The starting design is a helical minibinder of 92 residues, directed at ribulose-phosphate 3-epimerase from Eubacteriales. All structures and binding changes described here are a computational model's predictions, not experimental observations.

Target sequence: MNNKLKIAPSILSADFANLGRDLAAIENDCEAVHIDIMDGHYVPNLSMGIPVVKSIRKVSNLVFDTHLMITNPEDFIVPFAEAGSDMITFHIECTKDAKALIADIRKLGKKAGVAIHPDTPIEVLKPYCDKDAADLILIMCVNPGFGEQSFMPSALDRISAVRKMLDEAGSEALLAIDGGIRPSNIADAAKAGARHIVAGSAVFKSEDPGATVRELTKLGNDCIS

Starting binder sequence: MEGLSLEELEVLARIFAYYRLAAEHAGDQESPEFKEAMERYRQLLQAAFAEGFQDAAFEALRFFPGARFGDPAAYEELIRRRIERERRRERR

Predicted starting complex, target first:
């Protein structure tokens, strides 16, 4: 359905001392930036929060794709919406009622995303792949919690299975992926059906982040007929 | 842990034992010790999903990564206290 592939650079890999500069480097080359919120409980790291989102909102017109890796997402959807998040994605393992949380995010005028941990079976996502059930489905392509990891080849089958669920239900939800994307593997992810591609270090650790976003965009879209 | 049955809490405790073992070796994720502990942990997670213990598996995925920054002994004690509480209720 959403056939054009787009890159959402992850500012987790940006220079936090120079976020405005790093955003400017990619501002004209993408439509969204991915903002990873970590609470030290769902994942073993603390990243950034509401003051950072408020600050960068003042200097960027990009869609803010906020990814809540936190144990209590219900407590934070209002603060992040008010700070300037446009899309708010939570992990299904972190709520007892994901449908209610989706509805609450949408009532705030924001797009609602559902993510799963790599160890959660993709079948858990089936109700959220129904038409109009969610705005975004996020598949993690690294196993968080134990340091650096490269893109998991097993993630391709999970991406394909979710793409099939979405297409069979007629859903327009974005199929997003996060973890380990580089020029060498984005074609595989695109062929599997991913369309909203989070890329962090490949972009912000490159010599020219804007050119890298353009390269990734071309590589991903060249694979889509 | 709120709302988990005794059986679910016992599943959770078994999963945590292997997660904690994996975390002890996380400094070298290529080590056999880390890989073996992670494999056993994942096997127990998948068994929990397959056997109808999704709430226990979700609890593990939700809270276990943070135990690395906190006090793992305190987290184990919380699980143990909840198991003891549920066992007393079953003795009625």
């Amino acid at each position: 359905m959403n056939n054009k592939l787009k890159i959402a650079p992850s500012i987790l890999s940006a220079d936090f001392a120079n976020l405005g500069r790093d955003l400017a480097a990619i501002e004209n080359d993408c439509e969204a930036v991915h903002i990873d919120i970590m609470d030290g409980h769902y994942v073993p790291n603390l990243s950034m929060g509401i003051p950072v989102v408020k600050s960068i909102r003042k200097v960027s017109n990009l869609v803010f794709d906020t990814h809540l890796m936190i144990t209590n997402p219900e407590d934070f959807i209002v603060p992040f919406a008010e700070a300037g998040s446009d899309m708010i994605t939570f992990h299904i393992e972190c709520t007892k009622d994901a449908k209610a949380l989706i509805a609450d995010i949408r009532k705030l005028g924001k797009k609602a995303g559902v993510a799963i941990h790599p160890d959660t079976p993709i079948e858990v996502l089936k109700p959220y792949c129904d038409k109009d059930a969610a705005d975004l489905i996020l598949i993690m392509c690294v196993n968080p919690g134990f340091g650096e990891q490269s893109f998991m080849p097993s993630a391709l089958d999970r991406i394909s299975a979710v793409r099939k669920m979405l297409d069979e239900a007629g859903s327009e939800a974005l199929l997003a992926i996060d973890g380990g994307i580089r020029p060498s593997n984005i074609a595989d992810a695109a062929k599997a059906g991913a369309r909203h591609i989070v890329a962090g270090s490949a972009v912000f650790k490159s010599e020219d982040p804007g050119a890298t976003v353009r390269e990734l965009t071309k590589l991903g879209n060249d694979c889509i007929s | 842990m709120e709302g988990l049955s005794l059986e679910e809490l016992e599943v959770l405790a078994r999963i945590f034992a292997y997660y904690r073992l994996a975390a002890e070796h996380a400094g070298d994720q290529e080590s056999p010790e880390f890989k073996e502990a992670m494999e056993r942990y994942r096997q127990l997670l998948q068994a929990a999903f397959a056997e109808g213990f999704q709430d226990a598996a979700f609890e593990a995925l939700r809270f276990f990564p943070g135990a690395r920054f906190g006090d793992p002994a305190a987290y184990e004690e919380l699980i143990r206290r909840r198991i003891e509480r549920e066992r007393r209720r079953e003795r009625r």

The binder lies across a surface made mostly of target loops. On its second helix, R42 forms a salt bridge with target D119, L45 rests against the same residue, Q46 hydrogen-bonds to its backbone, and F49 covers target T120 and P121.

The third helix runs from target I92, E93 and V124, which meet binder F58, past target T71, which meets binder R62 and F63, to the target loop spanning G40 to N45. There, binder G66 makes a backbone-to-backbone hydrogen bond with target H41. Binder Y19, A26, Q29, F34 and M38 gather around target F146.

Each trial makes one replacement in the reference, meaning the best design so far, which at first is the starting design.

## Trial 1: L61I

Binder L61, on the third helix, lies against target E93, H117 and D119. L61I makes the predicted binding stronger, and this variant becomes the reference.

I61 keeps those neighbours and also reaches target Y42. Isoleucine is the same size as leucine but branches closer to the backbone, so the gain probably comes from a shape that better fits the space beside the tyrosine ring.

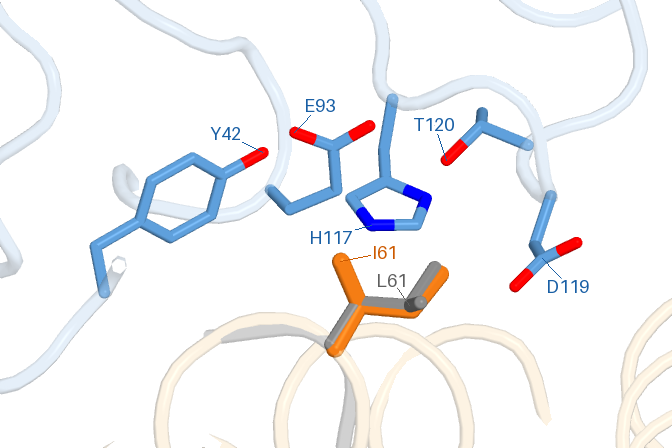
Close-up of L61I with target Y42, E93, H117, D119 and T120, showing the old side chain in gray, the new one in orange and the target's residues in blue. Only one of the repeated predictions is pictured each time, with dashes for its possible hydrogen bonds; a bond that most other predictions lack is treated as absent in the text.

## Trial 2: P65Y

Binder P65, further along the third helix, sits against target Y42 and V43. Compared with the reference, P65Y is predicted to leave a much poorer binder, and it is dropped.

Y65 touches target Y42, V43, P44 and F146, but binder I61 loses its contact with Y42. The large ring probably crowds this loop and disturbs the fit next door. Touching more of the target does not necessarily mean fitting it better.

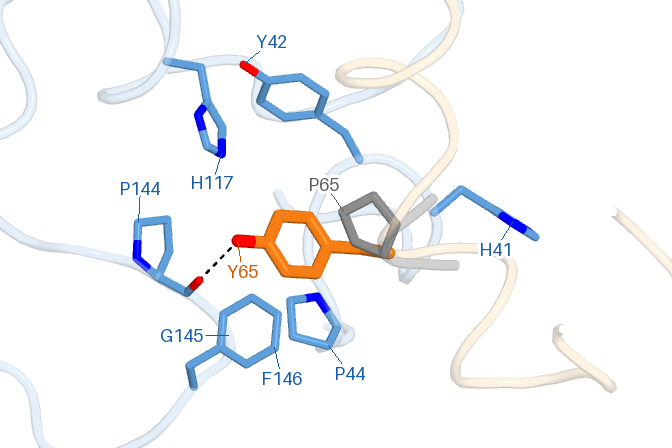
Close-up of P65Y with target residues including H41, Y42, P44 and F146.

## Trial 3: E2S

Binder E2, in the loop at the start of the chain, only grazes target K96. After E2S, the binder is expected to bind about as before, so the reference stays.

The backbone of S2 hydrogen-bonds to K96. A bond at an exposed, probably mobile chain end competes with water and may be worth little. The glutamate's negative charge also seems dispensable, despite the nearby lysine.

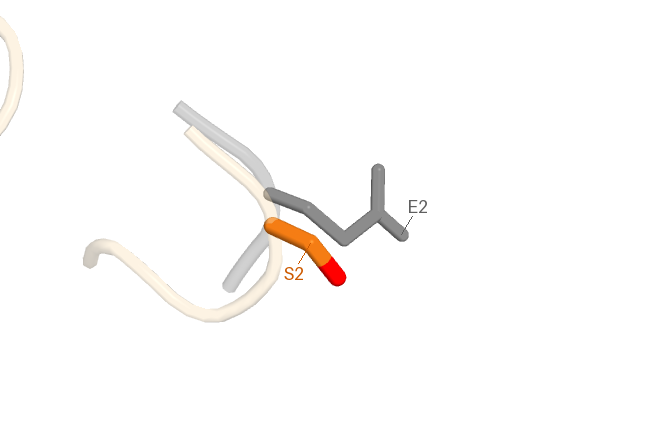
Close-up of E2S, with no target residue near enough to be drawn.

## Trial 4: Q54K

Binder Q54, on the third helix, brushes target V124. The Q54K variant is expected to bind about as tightly as the reference, and it is not kept.

K54 has no lasting contact with the target, while binder R62 picks up a contact with target E93. Position 54 appears to lie at the rim, where either polar side chain can face solvent.

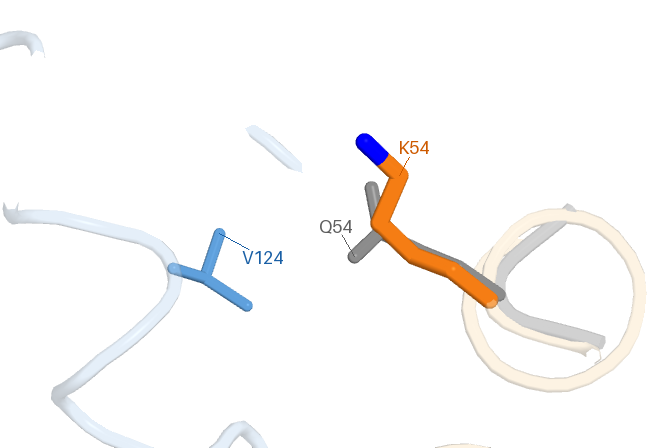
Close-up of Q54K with target V124.

## Trial 5: E7S

Binder E7 is on the first helix and makes no consistent contact with the target. Put simply, E7S makes the modelled binder stick about as well as before, and the reference is unchanged.

S7 is likewise out of contact. Removing a negative charge at this distance from the interface seems to matter little.

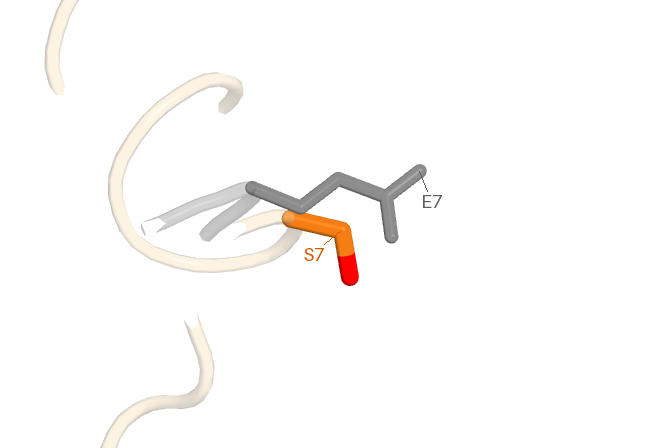
Close-up of E7S, with no target residue within drawing range.

## Trial 6: R62T

Binder R62, on the third helix, hydrogen-bonds to the backbone of target T71 and lies along T71 and C94. Predicted binding under R62T is impaired, so the arginine stays.

T62 still touches T71 and forms a hydrogen bond to the backbone of target E93, but the T71 bond and the C94 contact are gone. Arginine offers a long stem for packing and a tip that donates hydrogen bonds. Threonine is probably too short to do both jobs across this gap.

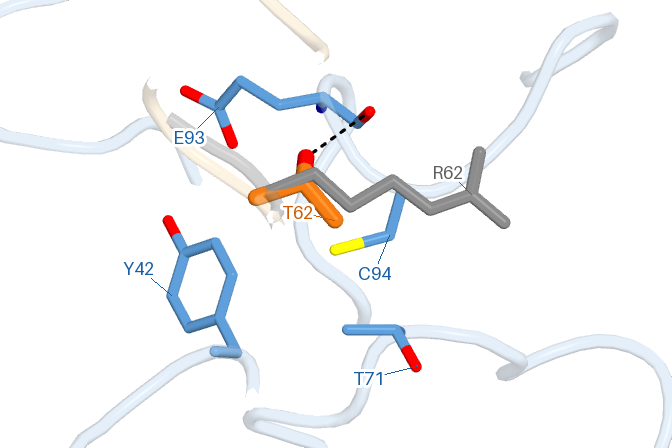
Close-up of R62T with target Y42, T71, E93 and C94.

## Trial 7: F58W

Binder F58, on the third helix, rests against target I92 and E93. F58W makes the computed binding much weaker, and the replacement is discarded.

W58 touches target I92 and V124, and the binder shifts on the target. Binder M38 now meets target D119, L45 moves from D119 to P121, and F49 trades T120 for V124. Binder Q46 loses its hydrogen bond to the D119 backbone. The likely cause is that tryptophan is too large for the site and pushes the neighbouring helix out of register.

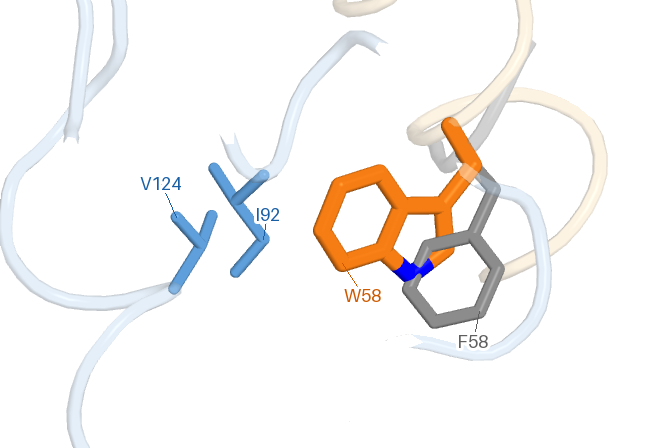
Close-up of F58W with target I92 and V124, with the old binder laid onto the new pose.

## Trial 8: R68I

Binder R68, on the third helix, hydrogen-bonds to the backbone of target G145 in the starting design, but in the reference it only skims target F146. R68I is predicted to give a better binder, and the variant carrying L61I+R68I becomes the reference.

I68 has no persistent contact with the target, so the contacts do not explain the gain. Removing a flexible, charged side chain with no firm partner may help, but that is conjecture.

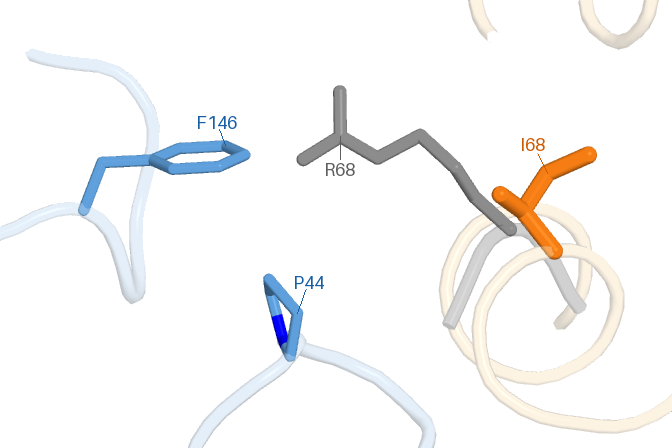
Close-up of R68I with target P44 and F146.

## Trial 9: Y41Q

Binder Y41, on the second helix, makes only glancing contact with target D119. After Y41Q, the binder is predicted to hold the target much as before, and the replacement is not carried forward.

Q41 has no regular contact with the target. The tyrosine ring apparently adds little, and binder R42, L45 and Q46 are the more direct partners of D119.

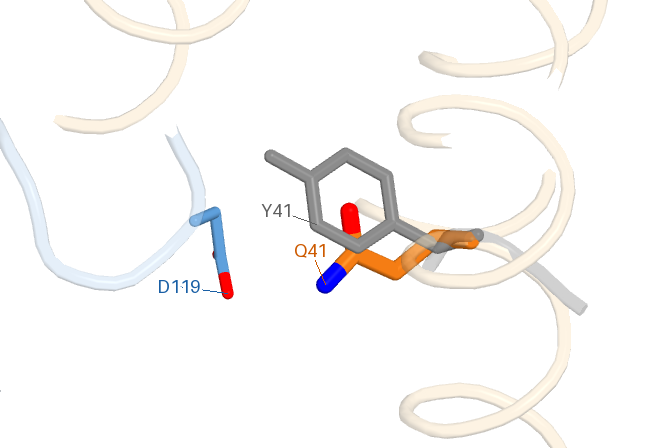
Close-up of Y41Q with target D119.

## Trial 10: F49L

Binder F49, on the second helix, spans target T120 and P121. The F49L variant is expected to bind far less tightly than the reference, which therefore stands.

L49 keeps P121 but loses T120, and binder I61 loses contact with target D119. Aromatic rings stack well against proline, and phenylalanine is broad enough to cover the adjacent threonine too. Leucine remains hydrophobic but probably lacks that reach and flat face.

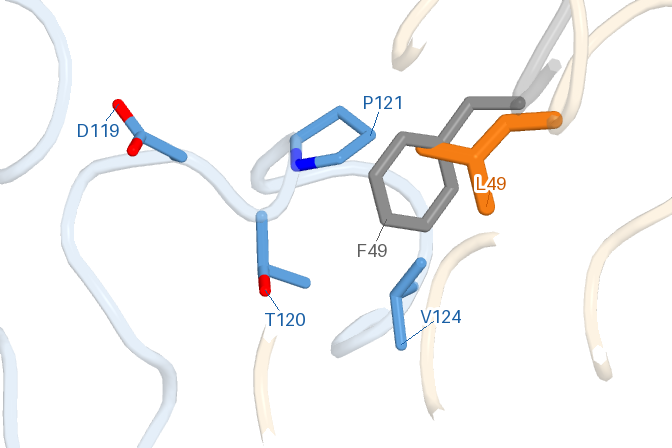
Close-up of F49L with target D119, T120, P121 and V124.

## Trial 11: P65D

In the current reference, binder P65 leans on target Y42. P65D leaves the modelled binder sticking about as tightly as before, and the proline is retained.

D65 makes only light contact with target H41, Y42, P44 and G145. Since a small charged residue is tolerated, proline itself does not seem essential. This supports bulk as the explanation for the predicted loss with P65Y.

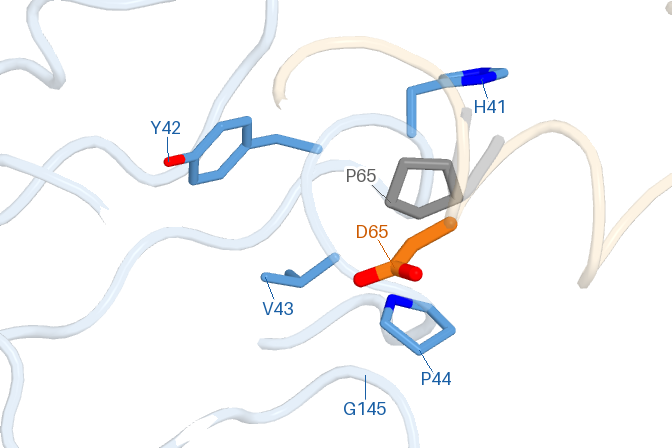
Close-up of P65D with target H41, Y42, V43, P44 and G145.

## Trial 12: F49I

This trial returns to binder F49 and its contacts with target T120 and P121. Predicted binding under F49I is reduced, though less severely than under F49L, and F49 stays.

I49 touches only P121. Binder I61 again loses target D119, but this time gains T120, which may soften the loss. Both aliphatic replacements give up the same contact, suggesting that this site needs the breadth of the ring as well as its hydrophobicity.

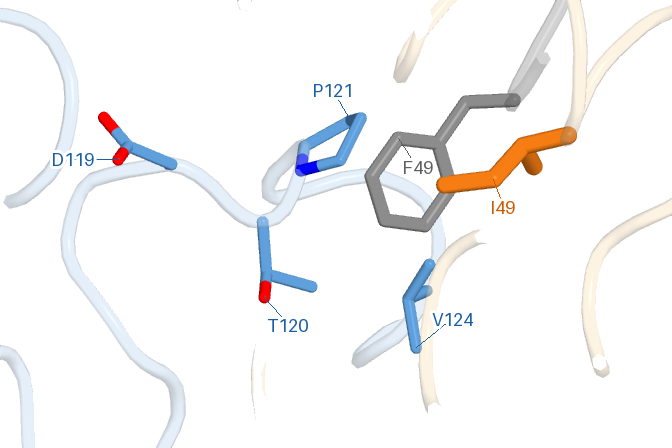
Close-up of F49I with target D119, T120, P121 and V124.

## Trial 13: F69H

Binder F69, on the third helix, contacts target G40, P44 and N45 in the starting design, but only brushes G40 in the reference. F69H makes no real difference to predicted binding and is not adopted.

H69 lightly touches G40 and P44, and the backbone of binder E2 gains a hydrogen bond to target K96. Position 69 is probably too exposed for a smaller, more polar ring to matter.

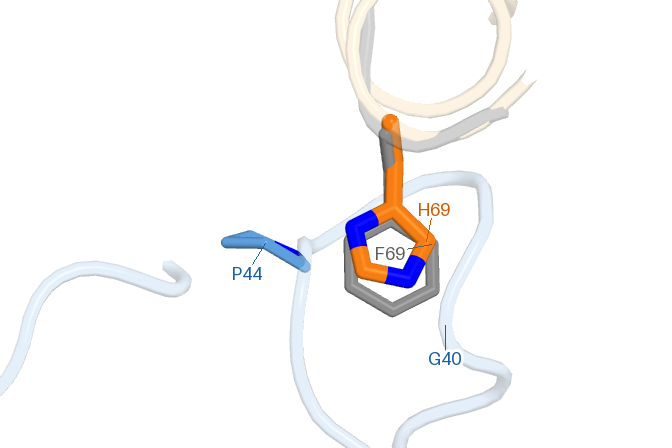
Close-up of F69H with target G40 and P44.

## Trial 14: F69Y

This replacement adds a hydroxyl to binder F69, whose ring just reaches target G40. Against the reference, F69Y is predicted to leave binding essentially unchanged, so the phenylalanine remains.

Y69 has the same faint contact with G40, and its hydroxyl finds no partner on the target. Together with F69H, this suggests a permissive position at the edge of the interface.

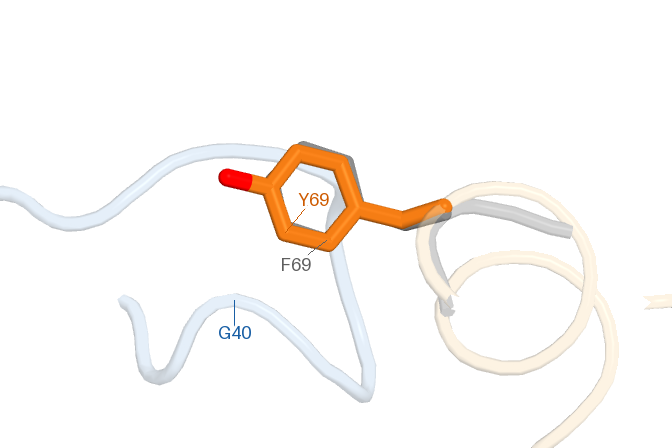
Close-up of F69Y with target G40.

## Trial 15: F58I

In the current reference, binder F58 fits against target I92, E93 and V124. After F58I, the binder is predicted to bind more loosely, and the replacement is set aside.

I58 keeps only E93, losing the hydrophobic partners I92 and V124. Binder I61 exchanges target Y42 for T120, and binder F69 settles against target G40. Isoleucine seems to underfill the space that tryptophan overfills, with phenylalanine the best match of the three.

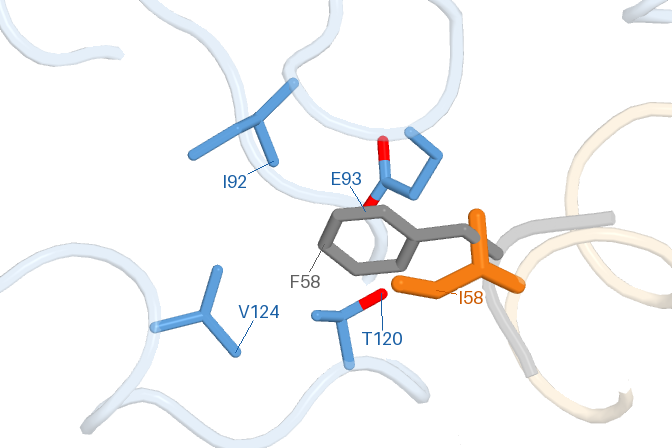
Close-up of F58I with target I92, E93, T120 and V124.

## The resulting design

The best design overall is L61I+R68I. It is predicted to bind far better than the starting design, and its interface is modelled with confidence. Each replacement improved the prediction when it was introduced.

Final binder sequence: MEGLSLEELEVLARIFAYYRLAAEHAGDQESPEFKEAMERYRQLLQAAFAEGFQDAAFEAIRFFPGAIFGDPAAYEELIRRRIERERRRERR

The second and third helices carry the final interface. The starting contacts around target F146 are no longer among the firm ones.

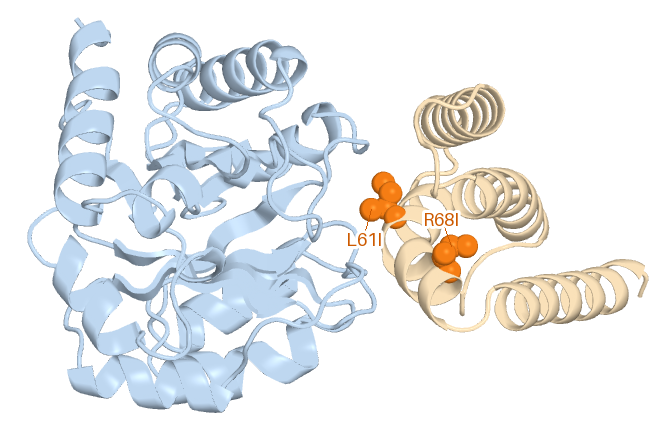
The whole final complex, with the target in pale blue, the binder in pale orange and the side chains that differ from the start as orange spheres.

## What the target wants from a binder

The predictions favor a closely fitted hydrophobic centre. They prefer phenylalanine at binder position 49, over target T120 and P121, and at position 58, against target I92, E93 and V124. At position 61 they favor isoleucine over leucine, reaching target Y42 alongside E93, H117 and D119. At position 62 they prefer long arginine, which bonds to the target T71 backbone and extends to C94.

Binder R42, L45 and Q46 at target D119, F63 at target T71, and G66 at the target H41 backbone persist in the final model. They are reasonable to keep, although no trial replaces them.

The predictions favor a compact residue at binder position 65, either proline or aspartate. They prefer isoleucine to arginine at 68, for reasons that remain unclear. Positions 2, 7, 41, 54 and 69 tolerate the replacements tried but show no predicted gain.

The changes to avoid, according to the model, are trading the rings at 49 or 58 for smaller aliphatic side chains, shortening R62, and placing a bulkier ring at 58 or 65.